# Swaps in an antibody Fv against the LacT PRD domain

The target is the PRD domain of the transcription antiterminator LacT from Lacticaseibacillus casei.

Target sequence: NIPIDVVTTTYEIIDVAQKQYRLKVLDYIYITLSDHIYEAYKRYQAGTYQETMVPDFHIQYPAEYAVAKQALQIIATNLGVQFPQSEIKNLALHFINASGEDDGE

Starting Fv, numbered sequentially along each chain: VH: QVQLQQSGPRLVRPSQTLSLTCAISGDSVSSTSSIWSWIRQSPSRGLEWLGRTYYSSKWYNDYAVSVKSRITVNPDTSRNQFTLQLNSVTPEDTALYYCARASTDRFSGPGAFDYWGQGTLVTVSS VL: QSALTQPASVSGSPGQSITISCTGTSSGIISFKLLSWYQQHPDKAPKVLLYEVSKRPSGVSSRFSGSKSGNTASLTISGLQAEDQADYHCSSVDISLGFVFGGGTKLTVL

Predicted structure:
């Protein structure tokens, strides 16, 4: 099970995405993002955290990257973990994957 | 129409540097709407993305982890081309190498490679 | 051990429809926003058929369509023609590996 502080941190990040950045996100992100943050947290604490392989998509997805950058700060504040800057790419990909924006196109 | 023309040697010795060039016509290597990649294909590993370069206020690079310590992809704006350099090659680097373009427009398939070069078969052998 | 699994081969007769699957691993989340399909004839470079699962670039026949379900994307070729005989590759972005291609599927038109 995922710790309550990881769950509330995830909900705070998604709230920022929706309210501050007006992103439309699909509900499965609550599960996928909380799982990701918890797994990344465990690897970081164990000294086995590995740098991302995800290519940079900030040009195509600037809002998702802005959310991810703010998410790193929220995680540091709430969970006491300073993930490397490359983690922004992983977090952004969760929002890219869960986007509801292209459904009405 | 965008066209990509590849050049470079077909035989490289182990431990040396593999260098390939992709000349661009119908687009600019510095176009803010285009991303320039190298992809290779071998029977054992199939298609494998290696790295890319693109311009957005400055030059950016992304590299595949499998080659990150050995690869450089550079633009050449004066000749409207971009290059691949892969250091310290082994026979496992034997492959058909392609250059390819992708769009920066997220509604045009930002993860899709819409124009490809003709391919260059590079053999790494003694 | 690709992050994207495709059948090694499929076959069909002219006029039939066939479907090729592209499935992510249970440990990886496949990106449908970044998922593309390519056709590759012998001795030719790949040519993009679809992006974002189901969107067709200009000039690609409507006989090529795409869909998704669960952690699987599917390419469907309707009204199969002899010139459809080729290799078909899917690609996406995996959170652990970055850009990935499926192992490819050889389509034989009988």
């Amino acid at each position: 099970n995922i710790p309550i502080d990881v769950v509330t941190t995830t909900y705070e990040i998604i709230d920022v995405a929706q309210k501050q950045y007006r992103l439309k996100v699909l509900d499965y992100i609550y599960i996928t993002l909380s799982d990701h943050i918890y797994e990344a947290y465990k690897r970081y604490q164990a000294g086995t955290y590995q740098e991302t392989m995800v290519p940079d998509f900030h040009i195509q997805y600037p809002a998702e990257y802005a959310v991810a950058k703010q998410a790193l700060q929220i995680i540091a504040t709430n969970l006491g973990v300073q993930f490397p800057q490359s983690e922004i790419k992983n977090l952004a990909l969760h929002f890219i994957n869960a986007s509801g924006e292209d459904d009405g196109e | 129409q965008v066209q990509l023309q590849q050049s470079g040697p077909r035989l490289v010795r182990p431990s040396q540097t593999l260098s390939l060039t992709c000349a661009i016509s119908g687009d600019s290597v510095s176009s803010t709407s285009s991303i320039w990649s190298w992809i290779r294909q071998s029977p054992s590993r199939g298609l494998e993305w290696l790295g890319r370069t693109y311009y957005s206020s400055k030059w950016y690079n992304d590299y595949a982890v499998s080659v990150k310590s050995r690869i450089t992809v550079n633009p050449d704006t004066s000749r409207n081309q971009f290059t691949l350099q892969l250091n310290s090659v082994t026979p496992e680097d034997t492959a058909l190498y392609y250059c390819a373009r992708a769009s920066t427009d997220r509604f045009s398939g930002p993860g899709a490679f819409d124009y490809w070069g003709q391919g260059t078969l590079v053999t790494v052998s003694s | 051990q690709s992050a994207l699994t495709q059948p090694a081969s499929v076959s069909g007769s002219p006029g039939q429809s066939i479907t090729i699957s592209c499935t992510g691993t249970s440990s990886g989340i496949i990106s449908f926003k970044l998922l593309s399909w390519y056709q590759q004839h012998p001795d030719k470079a790949p040519k993009v058929l679809l992006y974002e699962v189901s969107k067709r670039p200009s000039g690609v026949s409507s006989r090529f369509s795409g869909s998704k379900s669960g952690n699987t994307a599917s390419l469907t070729i309707s009204g199969l023609q002899a010139e459809d005989q080729a290799d078909y590759h899917c690609s996406s972005v995996d959170i652990s590996l970055g850009f990935v291609f499926g192992g490819g599927t050889k389509l034989t038109v009988l």

Every structure and binding outcome here comes from prediction, and none has been measured.

Round 1. Light-chain G98N is predicted to bind far worse than the starting design, which remains the baseline. Gly98, in CDR-L3, only grazes the target's Met53, Val54 and Pro55, and with asparagine there the Fv cannot be placed reliably on the target. There may be no room for a side chain, or the loop may need a backbone shape that glycine adopts most easily.

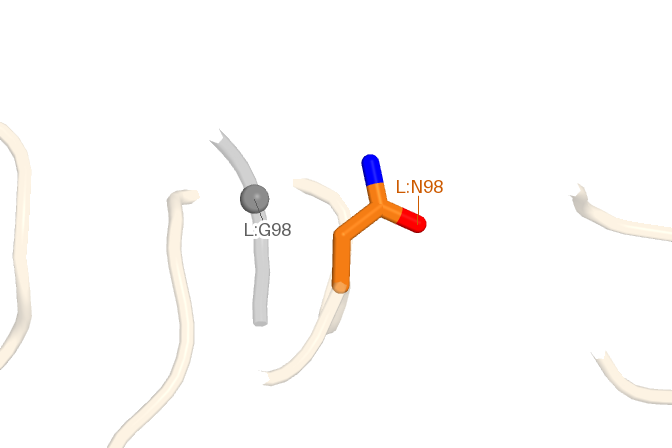
Light-chain G98N, with the old side chain gray and the new one orange; target residues, blue in the close-ups, are too distant to appear here. Dashes in these pictures mark polar contacts in a single prediction; the discussion ignores those that don't recur across predictions.

Round 2. With light-chain K33N, predicted affinity falls. Lys33 in CDR-L1 rests against target Ile96, whereas asparagine hydrogen-bonds to the backbone of target Ile96 and Ser99 and, through its own backbone, to Tyr61. These bonds apparently do not make up for lysine's packing, although heavy-chain Asp62 also loses its salt bridge to target Lys89.

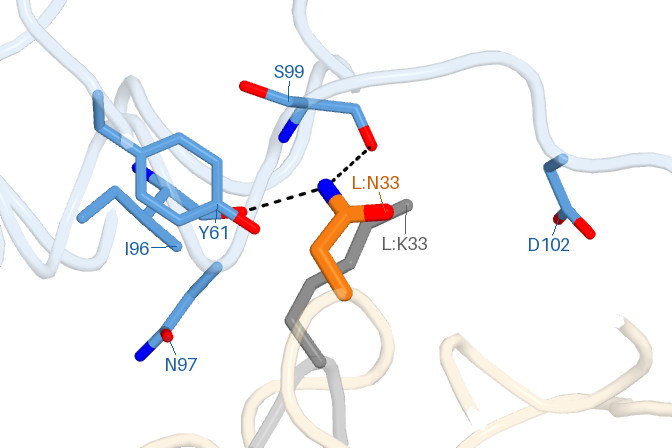
Light-chain K33N beside target Tyr61, Ile96, Asn97, Ser99 and Asp102.

Round 3. Light-chain K33R is predicted to be harmless but no improvement, so lysine stays. Arginine preserves the packing against target Ile96, hydrogen-bonds to Ser99 and the backbone of Glu101, and forms a salt bridge with Asp103. A long, positive side chain seems to suit this acidic stretch, though the extra polar contacts bring no evident gain.

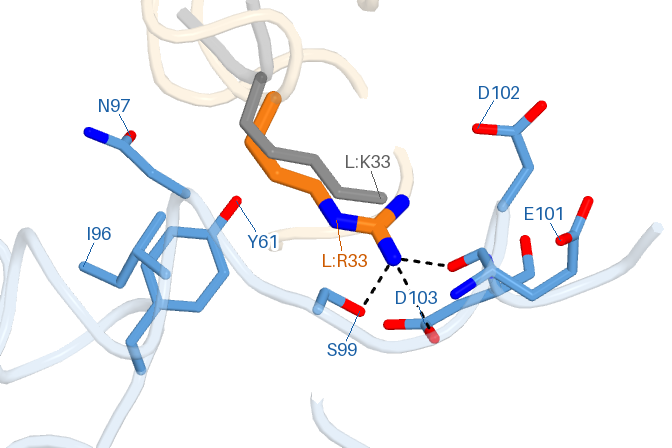
Light-chain K33R among target residues including Ile96, Ser99, Glu101 and Asp103.

Round 4. Heavy-chain F107L and light-chain S31D, made together, underperform badly in silico. In the baseline, Phe107 of CDR-H3 just brushes target Glu105, and Ser31 of CDR-L1 hydrogen-bonds to target Asn97. The variant yields no dependable model of the complex. A new negative charge beside Asn97 could be costly, but the effects of the two swaps cannot be separated.

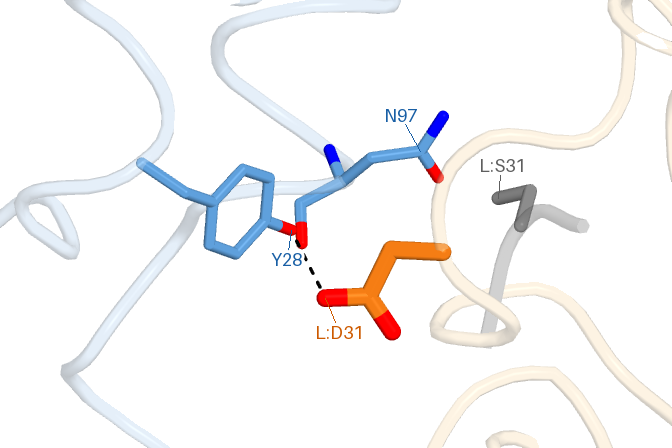
Light-chain S31D with target Tyr28 and Asn97.

Round 5. Heavy-chain P110Y is expected to hurt binding. Pro110 in CDR-H3 lies against target Gln60 and Tyr61, and tyrosine keeps those contacts while adding hydrogen bonds to Tyr61 and Asp103. However, heavy-chain Arg106 loses its own packing against Gln60 and Tyr61. The larger ring may displace its neighbour, or the loop may miss proline's rigidity.

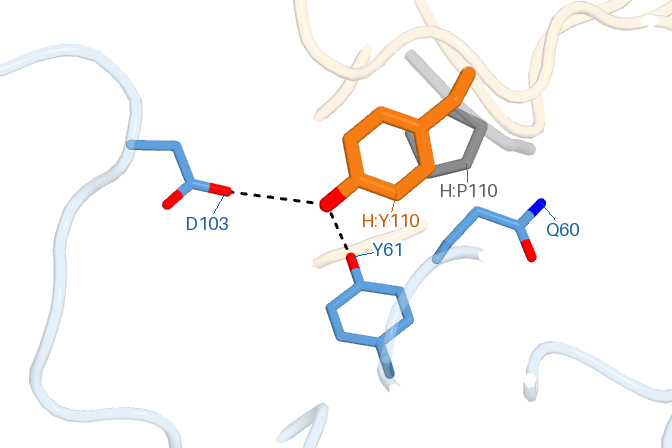
Heavy-chain P110Y next to target Gln60, Tyr61 and Asp103.

Round 6. Predicted affinity falls steeply with light-chain K33D. Lysine leans on target Ile96, while the aspartate variant has no trustworthy bound structure. Aspartate is short, like asparagine, and also brings a negative charge toward the target's Glu101, Asp102 and Asp103. Taken with rounds 2 and 3, this suggests that both reach and charge matter here.

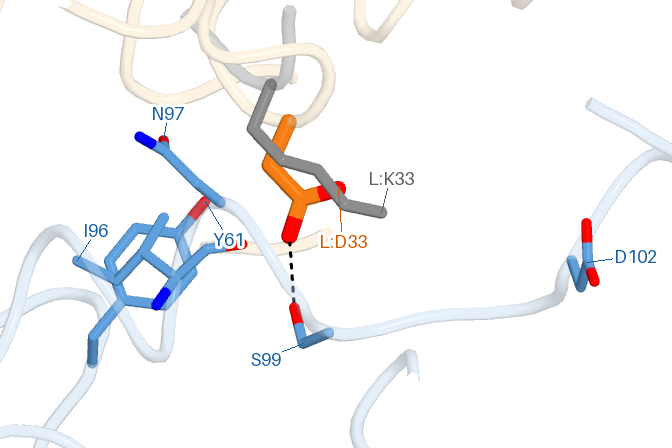
Light-chain K33D with target Tyr61, Ile96, Asn97, Ser99 and Asp102.

Round 7. Light-chain V93A is predicted to be very harmful. Val93 in CDR-L3 presses against target Phe57, but alanine touches target Leu93 instead. Light-chain Phe99 also loses Phe57, and light-chain Lys33 loses target Ile96. Trimming the valine seems to loosen a hydrophobic cluster around Phe57, which new heavy-chain contacts nearby do not offset.

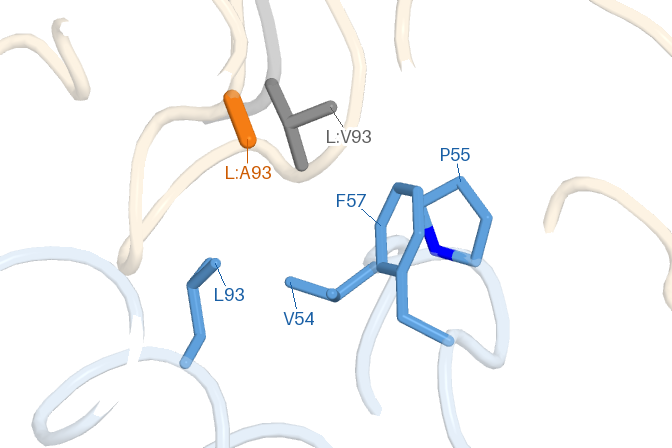
Light-chain V93A near target Val54, Pro55, Phe57 and Leu93.

Round 8. The pair heavy-chain Y54Q and light-chain I29Y is predicted to bind better, and both swaps enter the baseline. In CDR-H2, glutamine retains tyrosine's contact with target Ile59 and adds a hydrogen bond to Gln60. In CDR-L1, Ile29 sits against target Thr32, whereas Tyr29 only skims Asn97. Elsewhere, heavy-chain Tyr60 gains a contact with target Ile59 as heavy-chain Thr104 loses one. This round alone cannot say which swap helps.

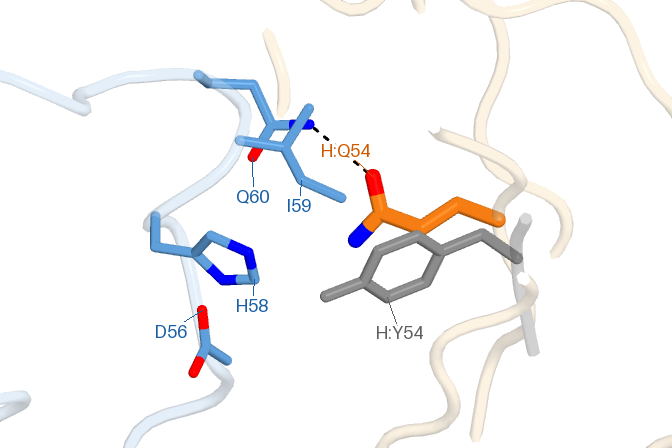
Heavy-chain Y54Q with target Asp56, His58, Ile59 and Gln60.

Round 9. Heavy-chain Q54Y, which restores the original tyrosine, underperforms the new baseline in silico. Tyrosine still meets target Ile59, but the hydrogen bond to Gln60 disappears. Because light-chain Tyr29 is unchanged, this comparison isolates a benefit from Gln54, which stays. Its flexible amide plausibly suits a spot where a hydrophobic residue adjoins a polar one.

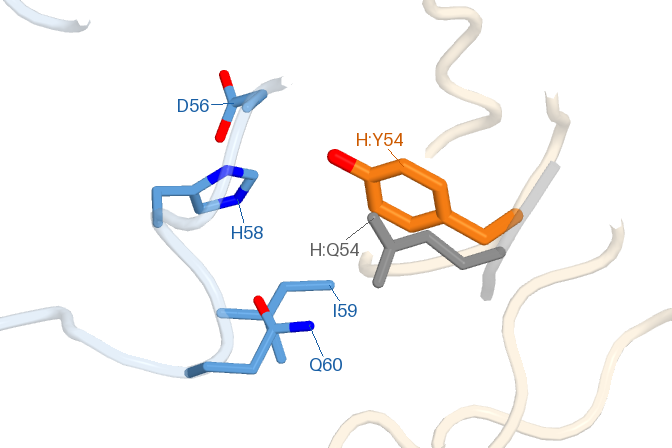
Heavy-chain Q54Y with target Asp56, His58, Ile59 and Gln60.

Round 10. Light-chain G98R is expected to hurt binding severely. Glycine makes only glancing contact with target Val54 and Pro55, and arginine leaves the Fv without a reliable placement. Since neutral asparagine fares similarly, crowding or backbone strain is a likelier cause than charge.

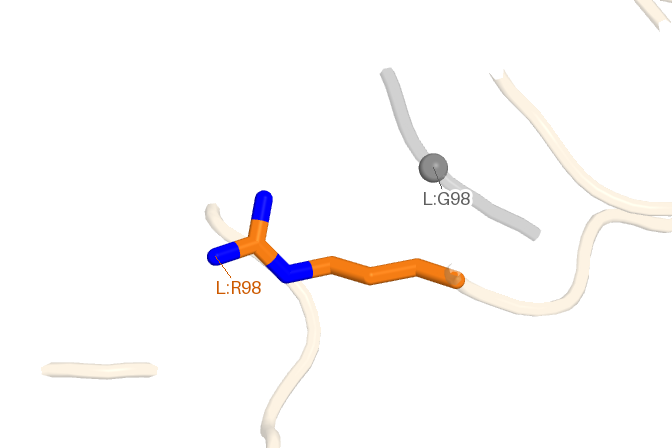
Light-chain G98R, with no target residue near enough to draw.

Round 11. Light-chain Y29T leaves predicted affinity about level, and the baseline keeps tyrosine. Tyr29 hardly reaches target Asn97, and threonine is similarly marginal beside His94 and Asn97. The ring seems dispensable at this edge of the interface, which fits with heavy-chain Gln54 supplying the gain in round 8.

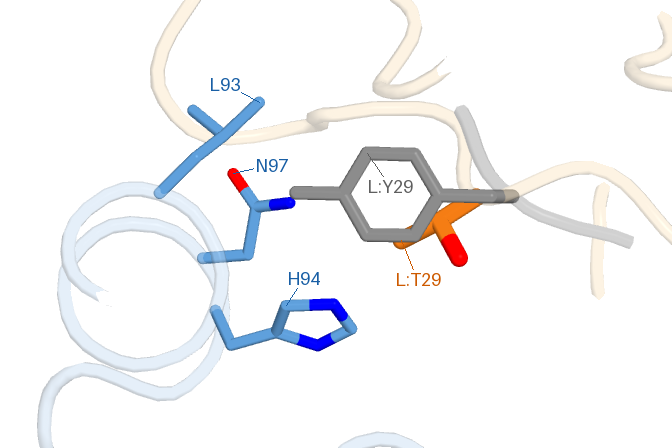
Light-chain Y29T alongside target Leu93, His94 and Asn97.

Round 12. Light-chain F32Y performs much like the baseline in silico and is not kept. Phe32 in CDR-L1 has no consistent partner, while tyrosine lies against target Leu26 and Tyr28 and makes a backbone-to-backbone hydrogen bond with Asn97. The added contacts do not explain the flat result.

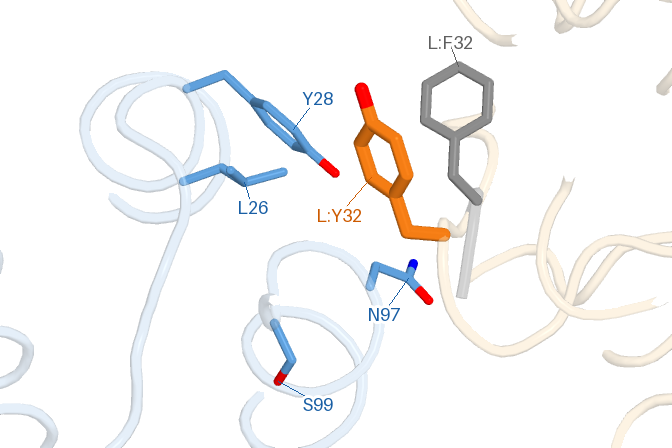
Light-chain F32Y with target Leu26, Tyr28, Asn97 and Ser99.

Round 13. Heavy-chain D105S is expected neither to help nor to hurt, so aspartate remains. Neither side chain at this CDR-H3 position engages the target steadily. That may be why removing a negative charge makes so little difference, even against a binding site with several acidic residues.

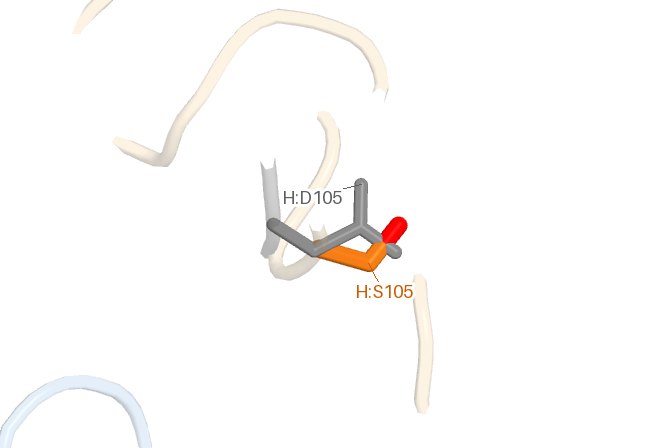
Heavy-chain D105S, with no target residue close enough to show.

Round 14. Light-chain G98M is predicted to bind far worse. Glycine's faint contact with target Val54 and Pro55 again gives way to a complex that cannot be modelled with confidence. Polar, charged and hydrophobic replacements have now all had this effect, pointing to a need for glycine's small size or backbone freedom.

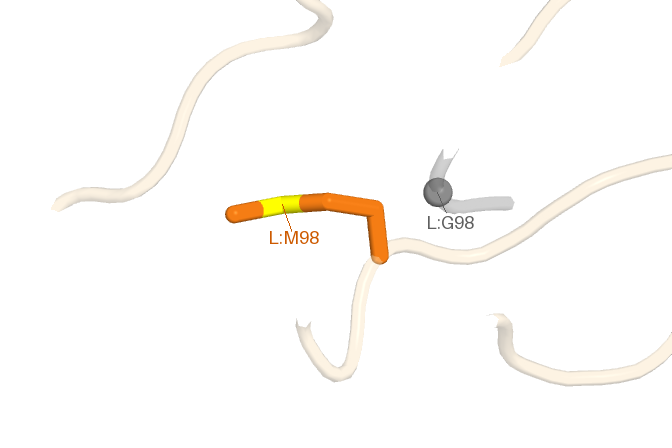
Light-chain G98M, with no target residue within drawing distance.

Round 15. Light-chain K33N, repeated on the current baseline, is again predicted to be harmful. Here lysine lies against target Tyr61 and Ile96 and forms a salt bridge with Glu101. Asparagine trades these for hydrogen bonds to the backbone of Ile96 and Ser99, while heavy-chain Pro110 loses target Phe57 and Tyr61. Seeing the same result in two backgrounds strengthens the case for a long, positive residue.

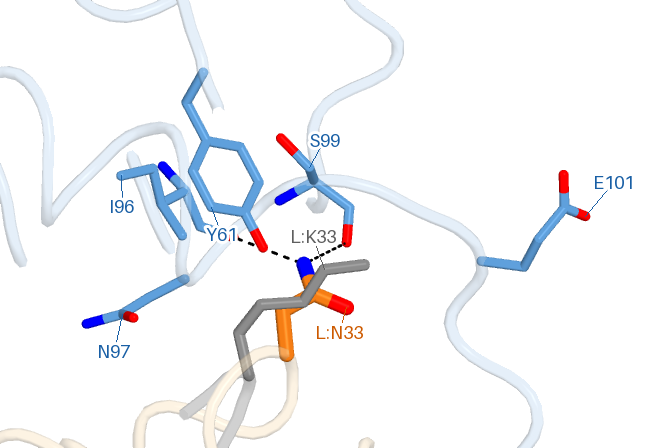
Light-chain K33N beside target Tyr61, Ile96, Asn97, Ser99 and Glu101.

Round 16. Predicted affinity rises slightly with light-chain F99W, which joins the baseline. Phe99 in CDR-L3 contacts target Pro55 and Phe57, whereas tryptophan keeps only Pro55 as the Fv shifts on the target. Heavy-chain Thr32 takes up contacts with target Ile59 and Gln60, heavy-chain Gln54 lets go of both, and heavy-chain Arg52 loses its bond to the backbone of target Asp56. With so much moving, the small gain cannot be traced to any one contact.

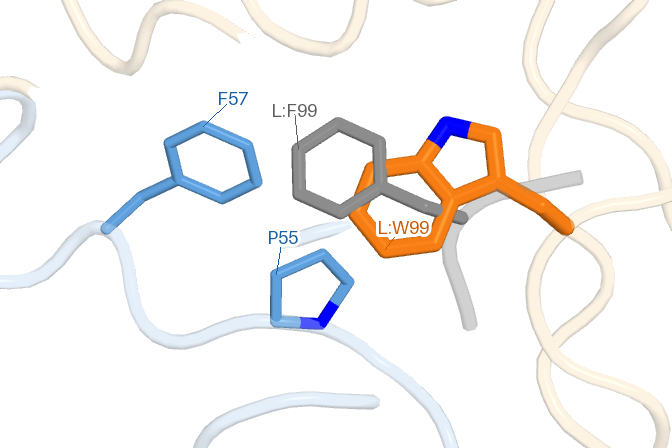
Light-chain F99W with target Pro55 and Phe57.

Round 17. Light-chain S31V and I95F together are predicted to bind about as well as the baseline, and neither is carried forward. Valine gives up serine's hydrogen bond to target Asn97 but nestles against Leu93 and Asn97. In CDR-L3, Ile95 touches target Val54 and Asn90 and shares a backbone hydrogen bond with Met53, while phenylalanine meets Leu93 and His94 instead. The Fv shifts again, and gains and losses may simply cancel.

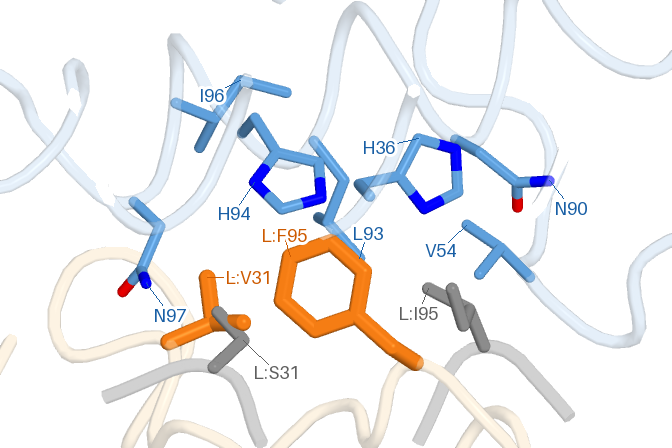
Light-chain S31V and I95F amid target residues including Val54, Asn90, Leu93, His94 and Asn97.

Round 18. Heavy-chain A102E slightly outperforms the baseline in silico and is kept. Ala102 in CDR-H3 has no lasting contact with the target, but the longer glutamate hydrogen-bonds to target Gln60. The Fv also repositions, returning heavy-chain Arg52 to the backbone of target Asp56 and heavy-chain Gln54 to target Ile59, while heavy-chain Thr32 disengages. The gain may reflect the new bond, the restored contacts or both.

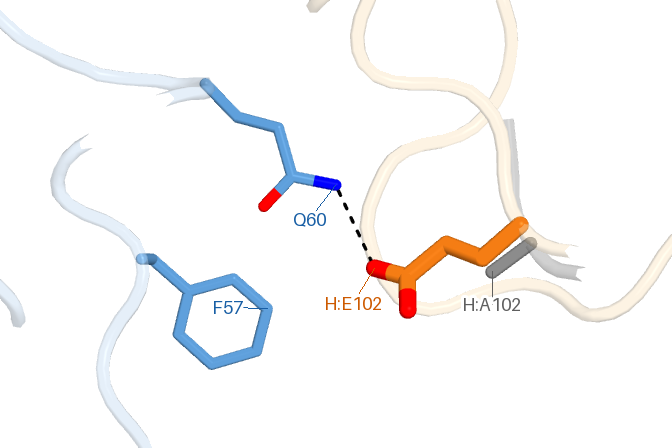
Heavy-chain A102E with target Phe57 and Gln60.

The best design overall carries heavy-chain Y54Q and A102E with light-chain I29Y and F99W. It is predicted to bind far better than the starting Fv, and its interface is modelled with confidence.

Final Fv: VH: QVQLQQSGPRLVRPSQTLSLTCAISGDSVSSTSSIWSWIRQSPSRGLEWLGRTQYSSKWYNDYAVSVKSRITVNPDTSRNQFTLQLNSVTPEDTALYYCARESTDRFSGPGAFDYWGQGTLVTVSS VL: QSALTQPASVSGSPGQSITISCTGTSSGYISFKLLSWYQQHPDKAPKVLLYEVSKRPSGVSSRFSGSKSGNTASLTISGLQAEDQADYHCSSVDISLGWVFGGGTKLTVL

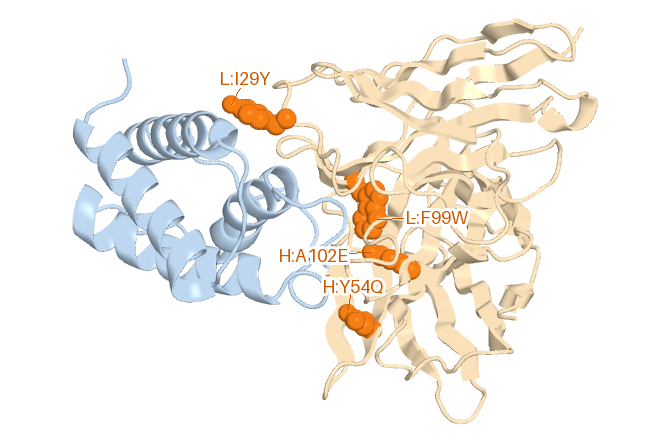
The whole final complex, with the target pale blue, the Fv pale orange and the side chains that differ from the start as orange spheres.

The predictions favor a binder that grips the target loop from Pro55 to Tyr61 and the helix from Asn90 to Asn97. Target Phe57 calls for hydrophobic company, supplied by light-chain Leu34, Val93 and Trp99, while light-chain Ile95 lies along the helix. Heavy-chain Arg52 and Asp62 hold the backbone of target Asp56, and heavy-chain Arg106 pairs with target Glu64, though no swap tests these residues. Around target Ile59 and Gln60, the models prefer packing combined with a hydrogen-bond partner: in the final design, heavy-chain Gln54 covers Ile59 and heavy-chain Glu102 bonds to Gln60. Light-chain position 33 does best with lysine or arginine, long enough to lie on target Ile96 and positive beside the acidic stretch.

The predictions argue against replacing light-chain Gly98, shrinking light-chain Val93, putting a short neutral or acidic residue at light-chain position 33, or exchanging heavy-chain Pro110 for tyrosine. They also disfavor heavy-chain F107L combined with light-chain S31D. Light-chain positions 29 and 32 and heavy-chain position 105 tolerate the swaps tried, so the models leave more freedom there than in the close fit around target Pro55 and Phe57.